The binder covered a surface of vitelline membrane outer layer protein 1-like that was built largely from loops, with contributions from helix and strand. Leucines and an isoleucine formed a hydrophobic patch there, near a loop bearing a tryptophan, a lysine and a serine.

Target sequence: MHRFTSITFSLLVFIGLQVSVQTAGRRFERSIERPFVSLLTVPNGMKWGSWAQREFCPSGTYAAGFSLKVEELSVLSDNTALNAIRLHCISLFKGSGLDELESFVESNVGSWGQWTKIKWCPSGFLKAFQLRVESSQGIRDDTAVNNIRFNCTEGSLLLGDGTDKGEWGDWSSSCQGRGMCGIMTRIEEKLKFGDDTALNDARMFCCD

Starting binder, a 69-residue minibinder: QRPVNPELNAIMQKAFAQYLKENEGDTADAEKDAEFERLLEQAKTDPKAQQRAFILLLQLRQDAEERQQ

Predicted complex (target, then binder):
């Protein structure tokens, strides 16, 4: 009896650690198509590459935050490239645990770069966005999307952790409906590295 | 104005208790921890406070995870 009790205690501690790590992580959801009520565009996105598949927050959830995948190209020149965007989706209405109340969807992702810290609306959801684009006289291979920023429905401005290179374009329209619920990106595959991609444009979807 | 969701408040309270247990001795966010407790009390009747509490809880967990890495 004493030996079985010791073995059982060790196993329970190990299992408890695994469950704790699992519940602390954010859930990645594969997108299911969802009705949307408006599409947000910006005029300064680049026209090269192909539109990737649109990705939607789970039904009943909305983007309240975002994070970026940023590749540092040169430390000395502070030269970076924005490679991917995550929308961090929350539910205020349905769920049985924290894991069901928060998820994310992401644009097409290359292997290069590091994810930034999540920027959250303190209240409300994302409602509009703006791209910072660096263009070298219109030559496509010299252009980059260097940053993004969002407005929240409750008025906050969320600046991405990209760089200050290039220029901010015009703001998108504001969402119709409750808030931002989906993303698609325009992606150009770079042949030099095989799995390296450039994010050239973005569109956002808004849901009721 | 949407109604308060009491199930969300219960989920947040449980998740905050686990957050404190996992981060015992960490005082880096003591002021925000206290703010969360105030917001959760307001969230019993105020749906805007409910969302602010939820977002603050997500931020607290993210920041604590980053400090442990």
């Amino acid at each position: 009896m004493h030996r079985f009790t010791s073995i059982t205690f060790s196993l329970l501690v190990f299992i408890g650690l695994q469950v704790s790590v699992q519940t602390a992580g954010r859930r990645f959801e594969r997108s299911i198509e969802r009705p949307f009520v408006s599409l947000l565009t910006v005029p300064n996105g680049m026209k090269w590459g192909s539109w990737a598949q649109r990705e939607f927050c789970p039904s009943g959830t909305y983007a309240a935050g975002f994070s970026l995948k940023v590749e540092e190209l040169s430390v000395l020149s502070d030269n970076t490239a924005l490679n991917a965007i995550r929308l961090h989706c929350i539910s205020l209405f349905k769920g049985s645990g924290l894991d069901e109340l928060e998820s994310f969807v992401e644009s097409n992702v290359g292997s290069w770069g590091q994810w930034t810290k999540i920027k959250w609306c303190p209240s409300g959801f994302l409602k509009a966005f703006q791209l910072r684009v660096e263009s070298s006289q219109g030559i496509r291979d010299d252009t980059a999307v260097n940053n993004i920023r969002f407005n929240c429905t409750e008025g906050s401005l969320l600046l991405g952790d990209g760089t200050d290179k290039g220029e901010w374009g015009d703001w998108s329209s504001s969402c119709q409906g409750r808030g931002m619920c989906g993303i698609m990106t325009r992606i150009e595959e770079k042949l030099k590295f095989g799995d390296d991609t450039a994010l050239n444009d973005a569109r956002m979807f808004c849901c009721d | 104005q949407r109604p308060v969701n009491p199930e969300l408040n219960a989920i947040m309270q449980k998740a905050f208790a686990q957050y404190l247990k996992e981060n015992e001795g960490d005082t880096a966010d003591a002021e925000k921890d206290a703010e969360f407790e105030r917001l959760l009390e307001q969230a019993k009747t105020d749906p805007k406070a409910q969302q602010r509490a939820f977002i603050l809880l997500l931020q607290l967990r993210q920041d604590a995870e980053e400090r442990q890495q």

The binder's N-terminal loop and helix 1 lay against the target between L92 and L101. Its helix 3 set F54 among target I90, L92, L98 and L101, and ran alongside the target loop from K117 to G124. Each mutant was compared with the baseline, the best design up to that point. All structures and outcomes were computed predictions, not laboratory measurements.

## Mutant 1: I55R

In helix 3 of the binder, I55 rested against target W120. With arginine in its place, the design ranked lower. R55 reached target P122 and S123 and hydrogen bonded to the backbone of C121 and G124, but it gave up W120, and helix 1 lost its contacts with target L92 and L101. The new polar bonds probably did not repay the lost hydrophobic packing.

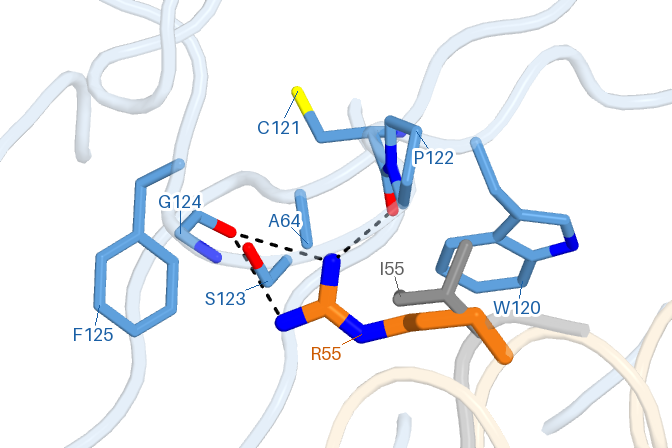
I55R is shown near target W120, C121, P122, S123 and G124, with the old side chain gray, the new one orange and target residues blue. These views use one predicted model apiece and draw its polar contacts as dashes; the text follows the consensus of the predictions, so the two can differ.

## Mutant 2: D63L

Binder D63, late in helix 3, formed a salt bridge with target K117. Substituting leucine left the ranking about the same. L63 had no lasting contact with the target, and the binder shifted its position. The salt bridge apparently contributed little, as is common for ion pairs that must compete with water.

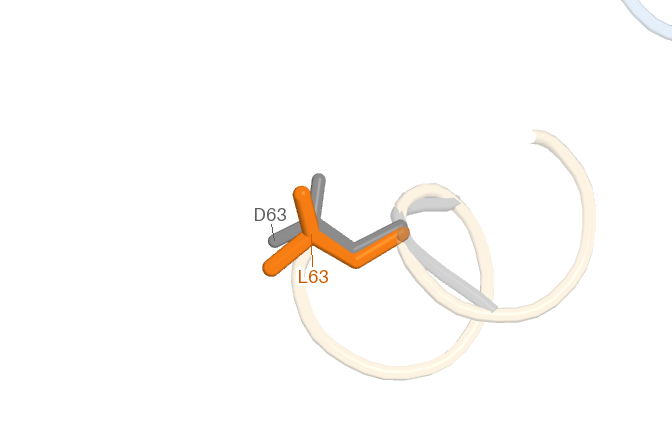
D63L is shown with the old binder laid onto the new pose and no target residue close enough to be drawn.

## Mutant 3: L58D

Aspartate replaced binder L58, which lay against target E102 and W120 from the middle of helix 3. Predicted affinity fell sharply. The binder could no longer be placed with confidence, so no new contacts could be assigned. A likely cause was the exchange of a hydrophobic side chain for a short, charged one that is costly to bury and could repel target E102.

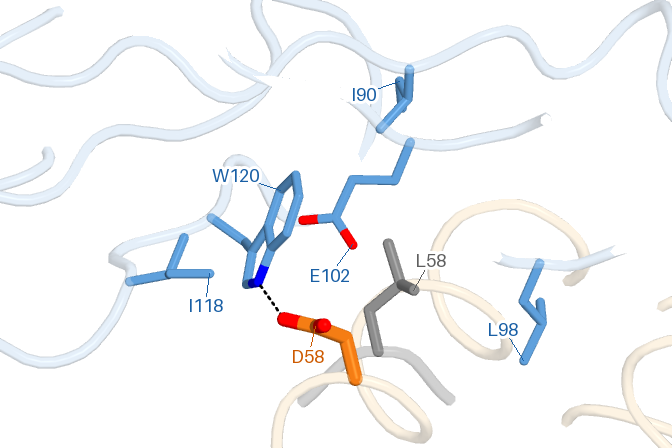
L58D is shown among target I90, L98, E102, I118 and W120.

## Mutant 4: L58M

The same leucine, beside target E102 and W120, was changed to methionine. This mutant ranked lower than the baseline. M58 kept target W120 and touched L98 instead of E102, while the binder moved on the surface. Hydrophobicity alone seemed insufficient: branched leucine may have fitted the site better than the longer, more flexible methionine.

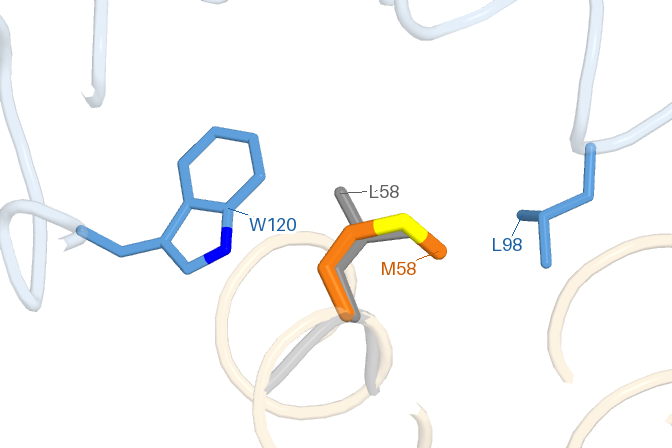
L58M is shown beside target L98 and W120, with the old binder laid onto the new pose.

## Mutant 5: E7D

Binder E7, in helix 1, only grazed target G95. Shortening it to aspartate made no appreciable difference to predicted affinity. D7 kept the negative charge but found no consistent partner, which suggested that the glancing contact had been dispensable.

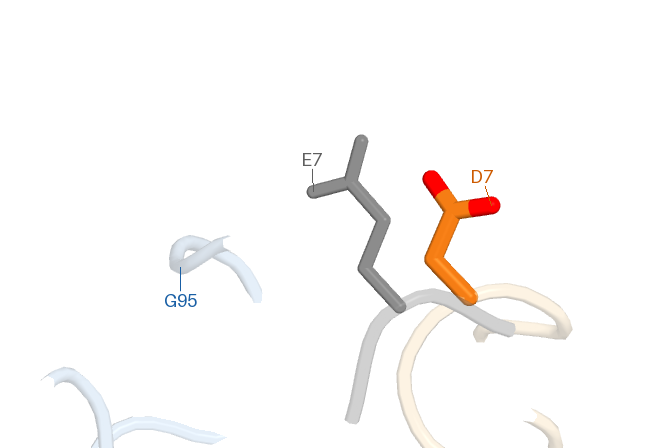
E7D is shown near target G95.

## Mutant 6: Q62E

Glutamate replaced binder Q62, a helix 3 residue touching target K117 and I118. The ranking held steady. E62 stayed against I118 but lost K117. Although an acid near a lysine can form a salt bridge, none appeared here; opposite charges also need a suitable geometry to pair.

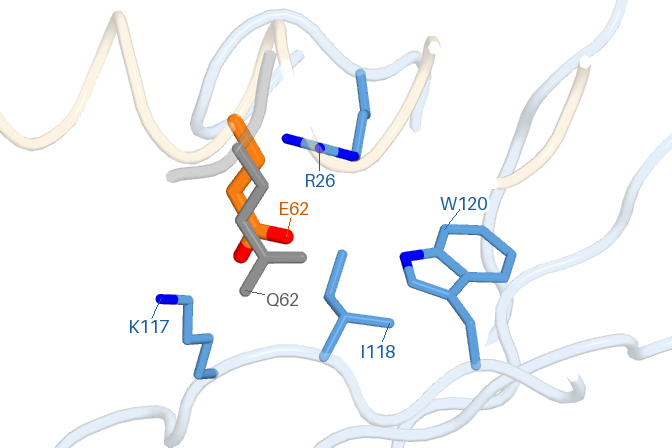
Q62E is shown with target R26, K117, I118 and W120.

## Mutant 7: I55P

Binder I55, the neighbor of target W120, was changed to proline. The design ranked far lower, and the prediction gave no reliable arrangement of the complex. Proline lacks the amide hydrogen needed for helical hydrogen bonding, so it probably distorted helix 3, which carried much of the interface.

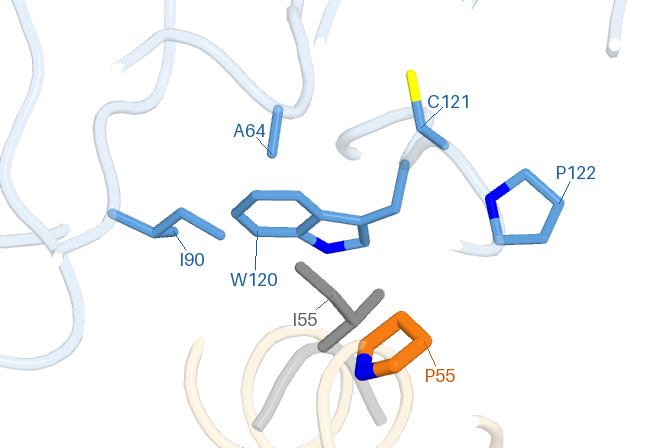
I55P is shown with target A64, I90, W120, C121 and P122.

## Mutant 8: Q51M

Binder Q51, in helix 3, touched target L92, S123 and G124 and hydrogen bonded to the G124 backbone. When it became methionine, predicted affinity rose, and Q51M was carried forward in the baseline. M51 lost the hydrogen bond but stayed against target S123 and G124 and reached F125. Elsewhere, binder A15 met target L98 and binder R52 met target S123. A flexible, nonpolar side chain beside the phenylalanine was probably worth more than a hydrogen bond that water could also supply.

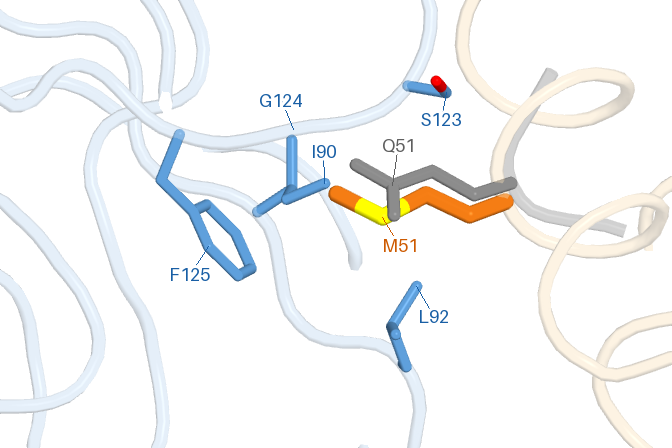
Q51M is shown among target I90, L92, S123, G124 and F125.

## Mutant 9: L58M

On the Q51M baseline, binder L58 contacted target L98, E102 and W120. Methionine at this position again ranked lower. M58 retained L98 and W120 but lost E102. Binder Q62 gained a hydrogen bond to the backbone of target I118, and binder E66 a salt bridge to target K117, yet these peripheral additions apparently could not offset a poorer fit at position 58.

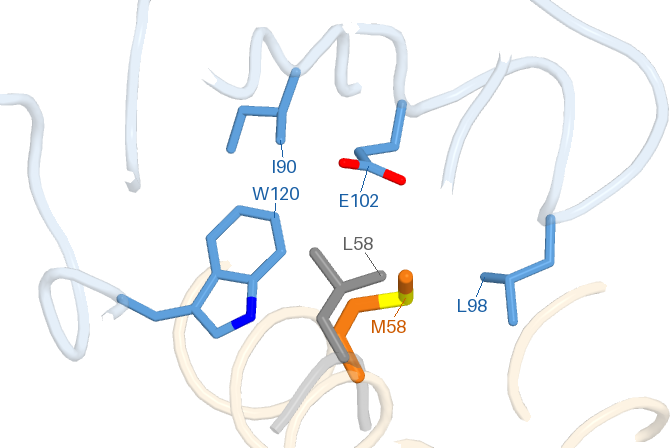
L58M is shown with target I90, L98, E102 and W120.

## Mutant 10: E7P

Proline replaced binder E7, which had no persistent target contact in this baseline. Predicted affinity fell. P7 was likewise free of the target, but binder R2 lost its contact with target F93. Since aspartate had been tolerated here, proline's constrained backbone may have altered the start of helix 1 and the loop before it.

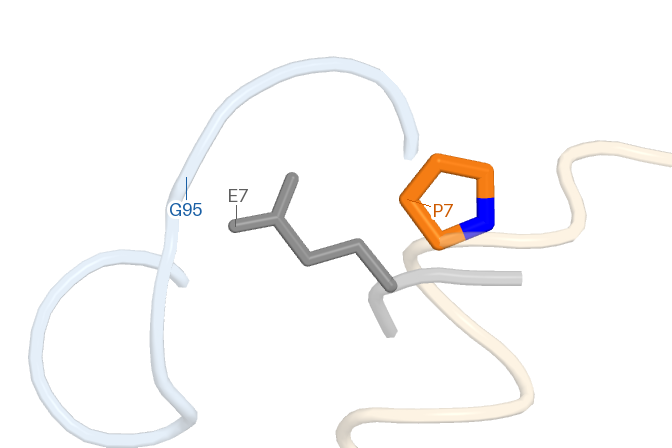
E7P is shown near target G95.

## Mutant 11: R61V

From helix 3, binder R61 leaned on target L98. The valine mutant ranked lower, and V61 made no stable contact with the target. Arginine's long aliphatic stem can cover a leucine, whereas valine was probably too short to reach. Valine's weaker preference for helices may have added to the cost.

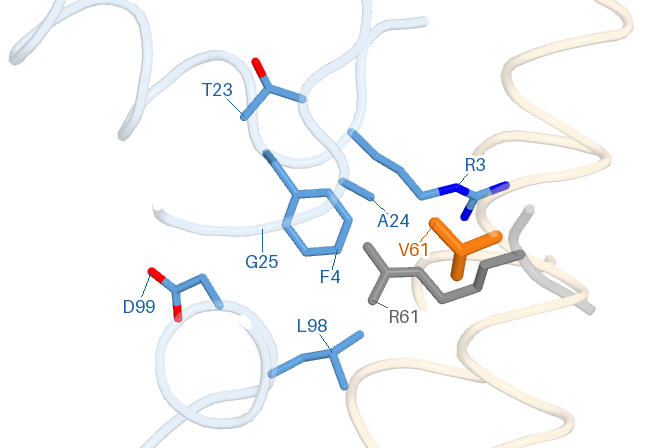
R61V is shown with nearby target residues, including T23, A24, L98 and D99.

## Mutant 12: K48D

Binder K48, early in helix 3, had no regular partner on the target. Reversing its charge with aspartate raised predicted affinity, and the baseline became K48D/Q51M. D48 formed a hydrogen bond to target S123, on the loop already touched by binder M51 and R52. The short carboxylate, a good hydrogen bond acceptor, plausibly helped secure this end of the helix.

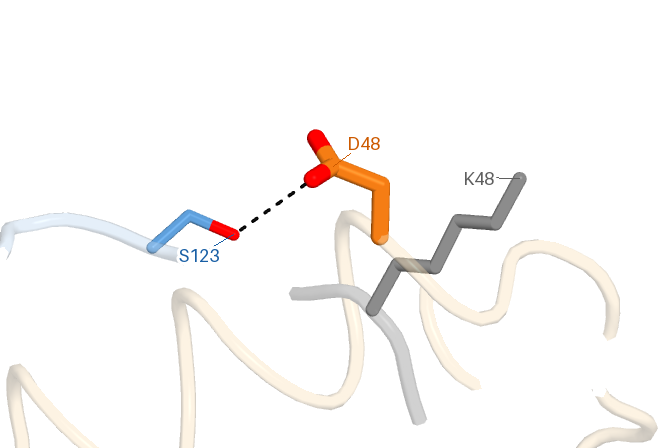
K48D is shown beside target S123.

## Mutant 13: R2L

In the binder's N-terminal loop, R2 lay across target L92 and F93. With leucine there, the design ranked about level with the baseline. L2 kept only F93. A more hydrophobic side chain may have balanced the shorter reach, or this end of the chain may simply have mattered little.

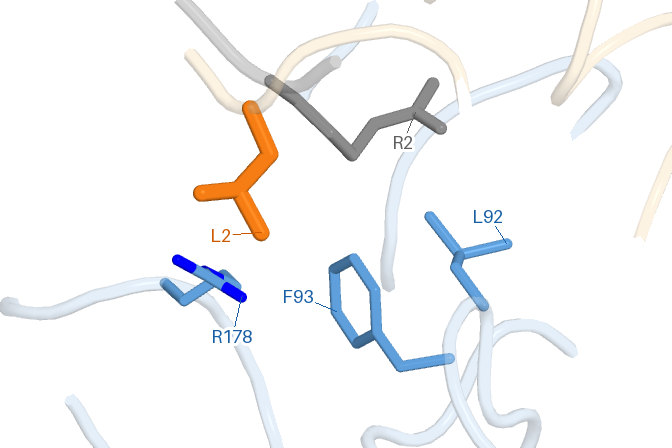
R2L is shown with target L92, F93 and R178.

## Mutant 14: I55W

Tryptophan replaced binder I55, which still rested on target W120. Predicted affinity fell steeply, and the binder's placement became uncertain. No contacts could be trusted to explain the result, but the large, rigid indole probably could not fit between helix 3 and the target loop.

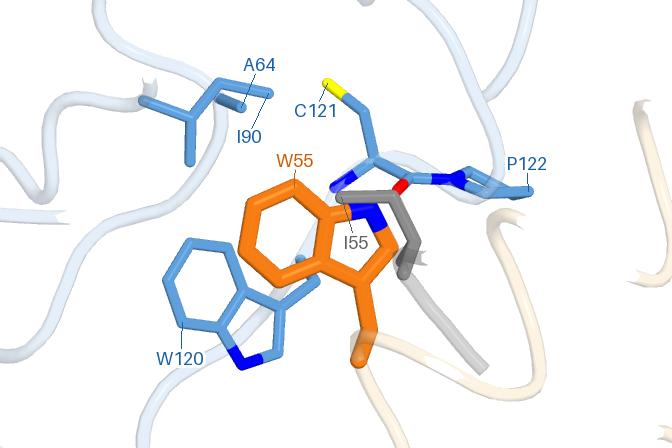
I55W is shown with target A64, I90, W120, C121 and P122.

## Mutant 15: I55H

The same isoleucine against target W120 was changed to histidine. The ranking was essentially unchanged, and the baseline kept I55. H55 left W120 for target A64, I90 and the stretch from C121 to G124, hydrogen bonding to the backbone of C121 and G124. Binder Q62 gained a hydrogen bond to the target I118 backbone, while binder D48 lost its bond to target S123. Gains and losses seemed to cancel. Arginine had made similar backbone bonds on an earlier baseline, so histidine's tolerance may have reflected its smaller, mostly uncharged side chain.

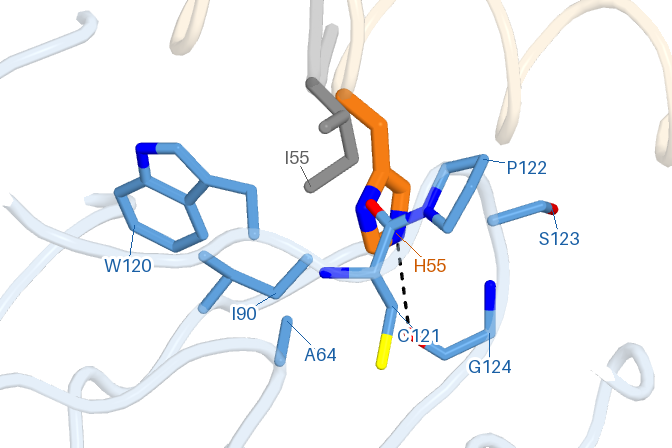
I55H is shown among target A64, I90 and the loop from W120 to G124.

## The resulting design

The best design was K48D/Q51M, which ranked far higher than the starting binder and had a confidently predicted interface.

Final sequence: QRPVNPELNAIMQKAFAQYLKENEGDTADAEKDAEFERLLEQAKTDPDAQMRAFILLLQLRQDAEERQQ

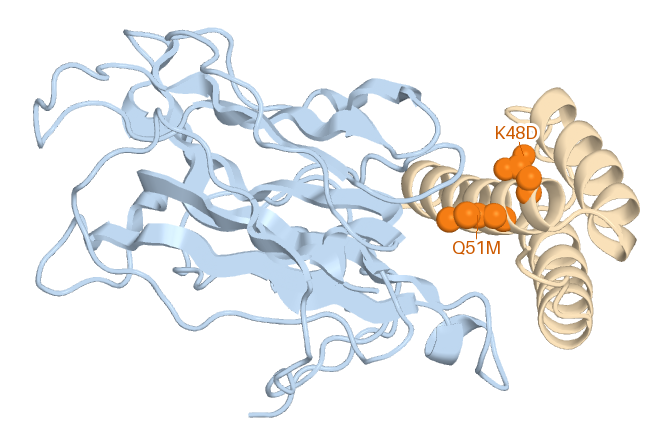
The whole final complex is shown with the target pale blue, the binder pale orange and the side chains of K48D/Q51M as orange spheres.

The predictions favored an intact helix 3 with a closely fitted, mostly nonpolar face. On the binder, this meant methionine at 51 reaching target F125, leucine at 58 against target L98, E102 and W120, and a long side chain such as arginine at 61 over target L98. Aspartate at 48 added a hydrogen bond to target S123. Position 55 suited a medium-sized residue, either isoleucine or histidine. Binder L8, I11 and F54 covered the target's hydrophobic patch, although no substitution tested them.

The predictions were indifferent to the substitutions tried at binder positions 2, 62 and 63. They disfavored proline at 7 or 55, arginine or tryptophan at 55, aspartate or even methionine at 58, and valine at 61. Extra polar contacts appeared worthwhile only when the packing around target L98 and W120 was preserved.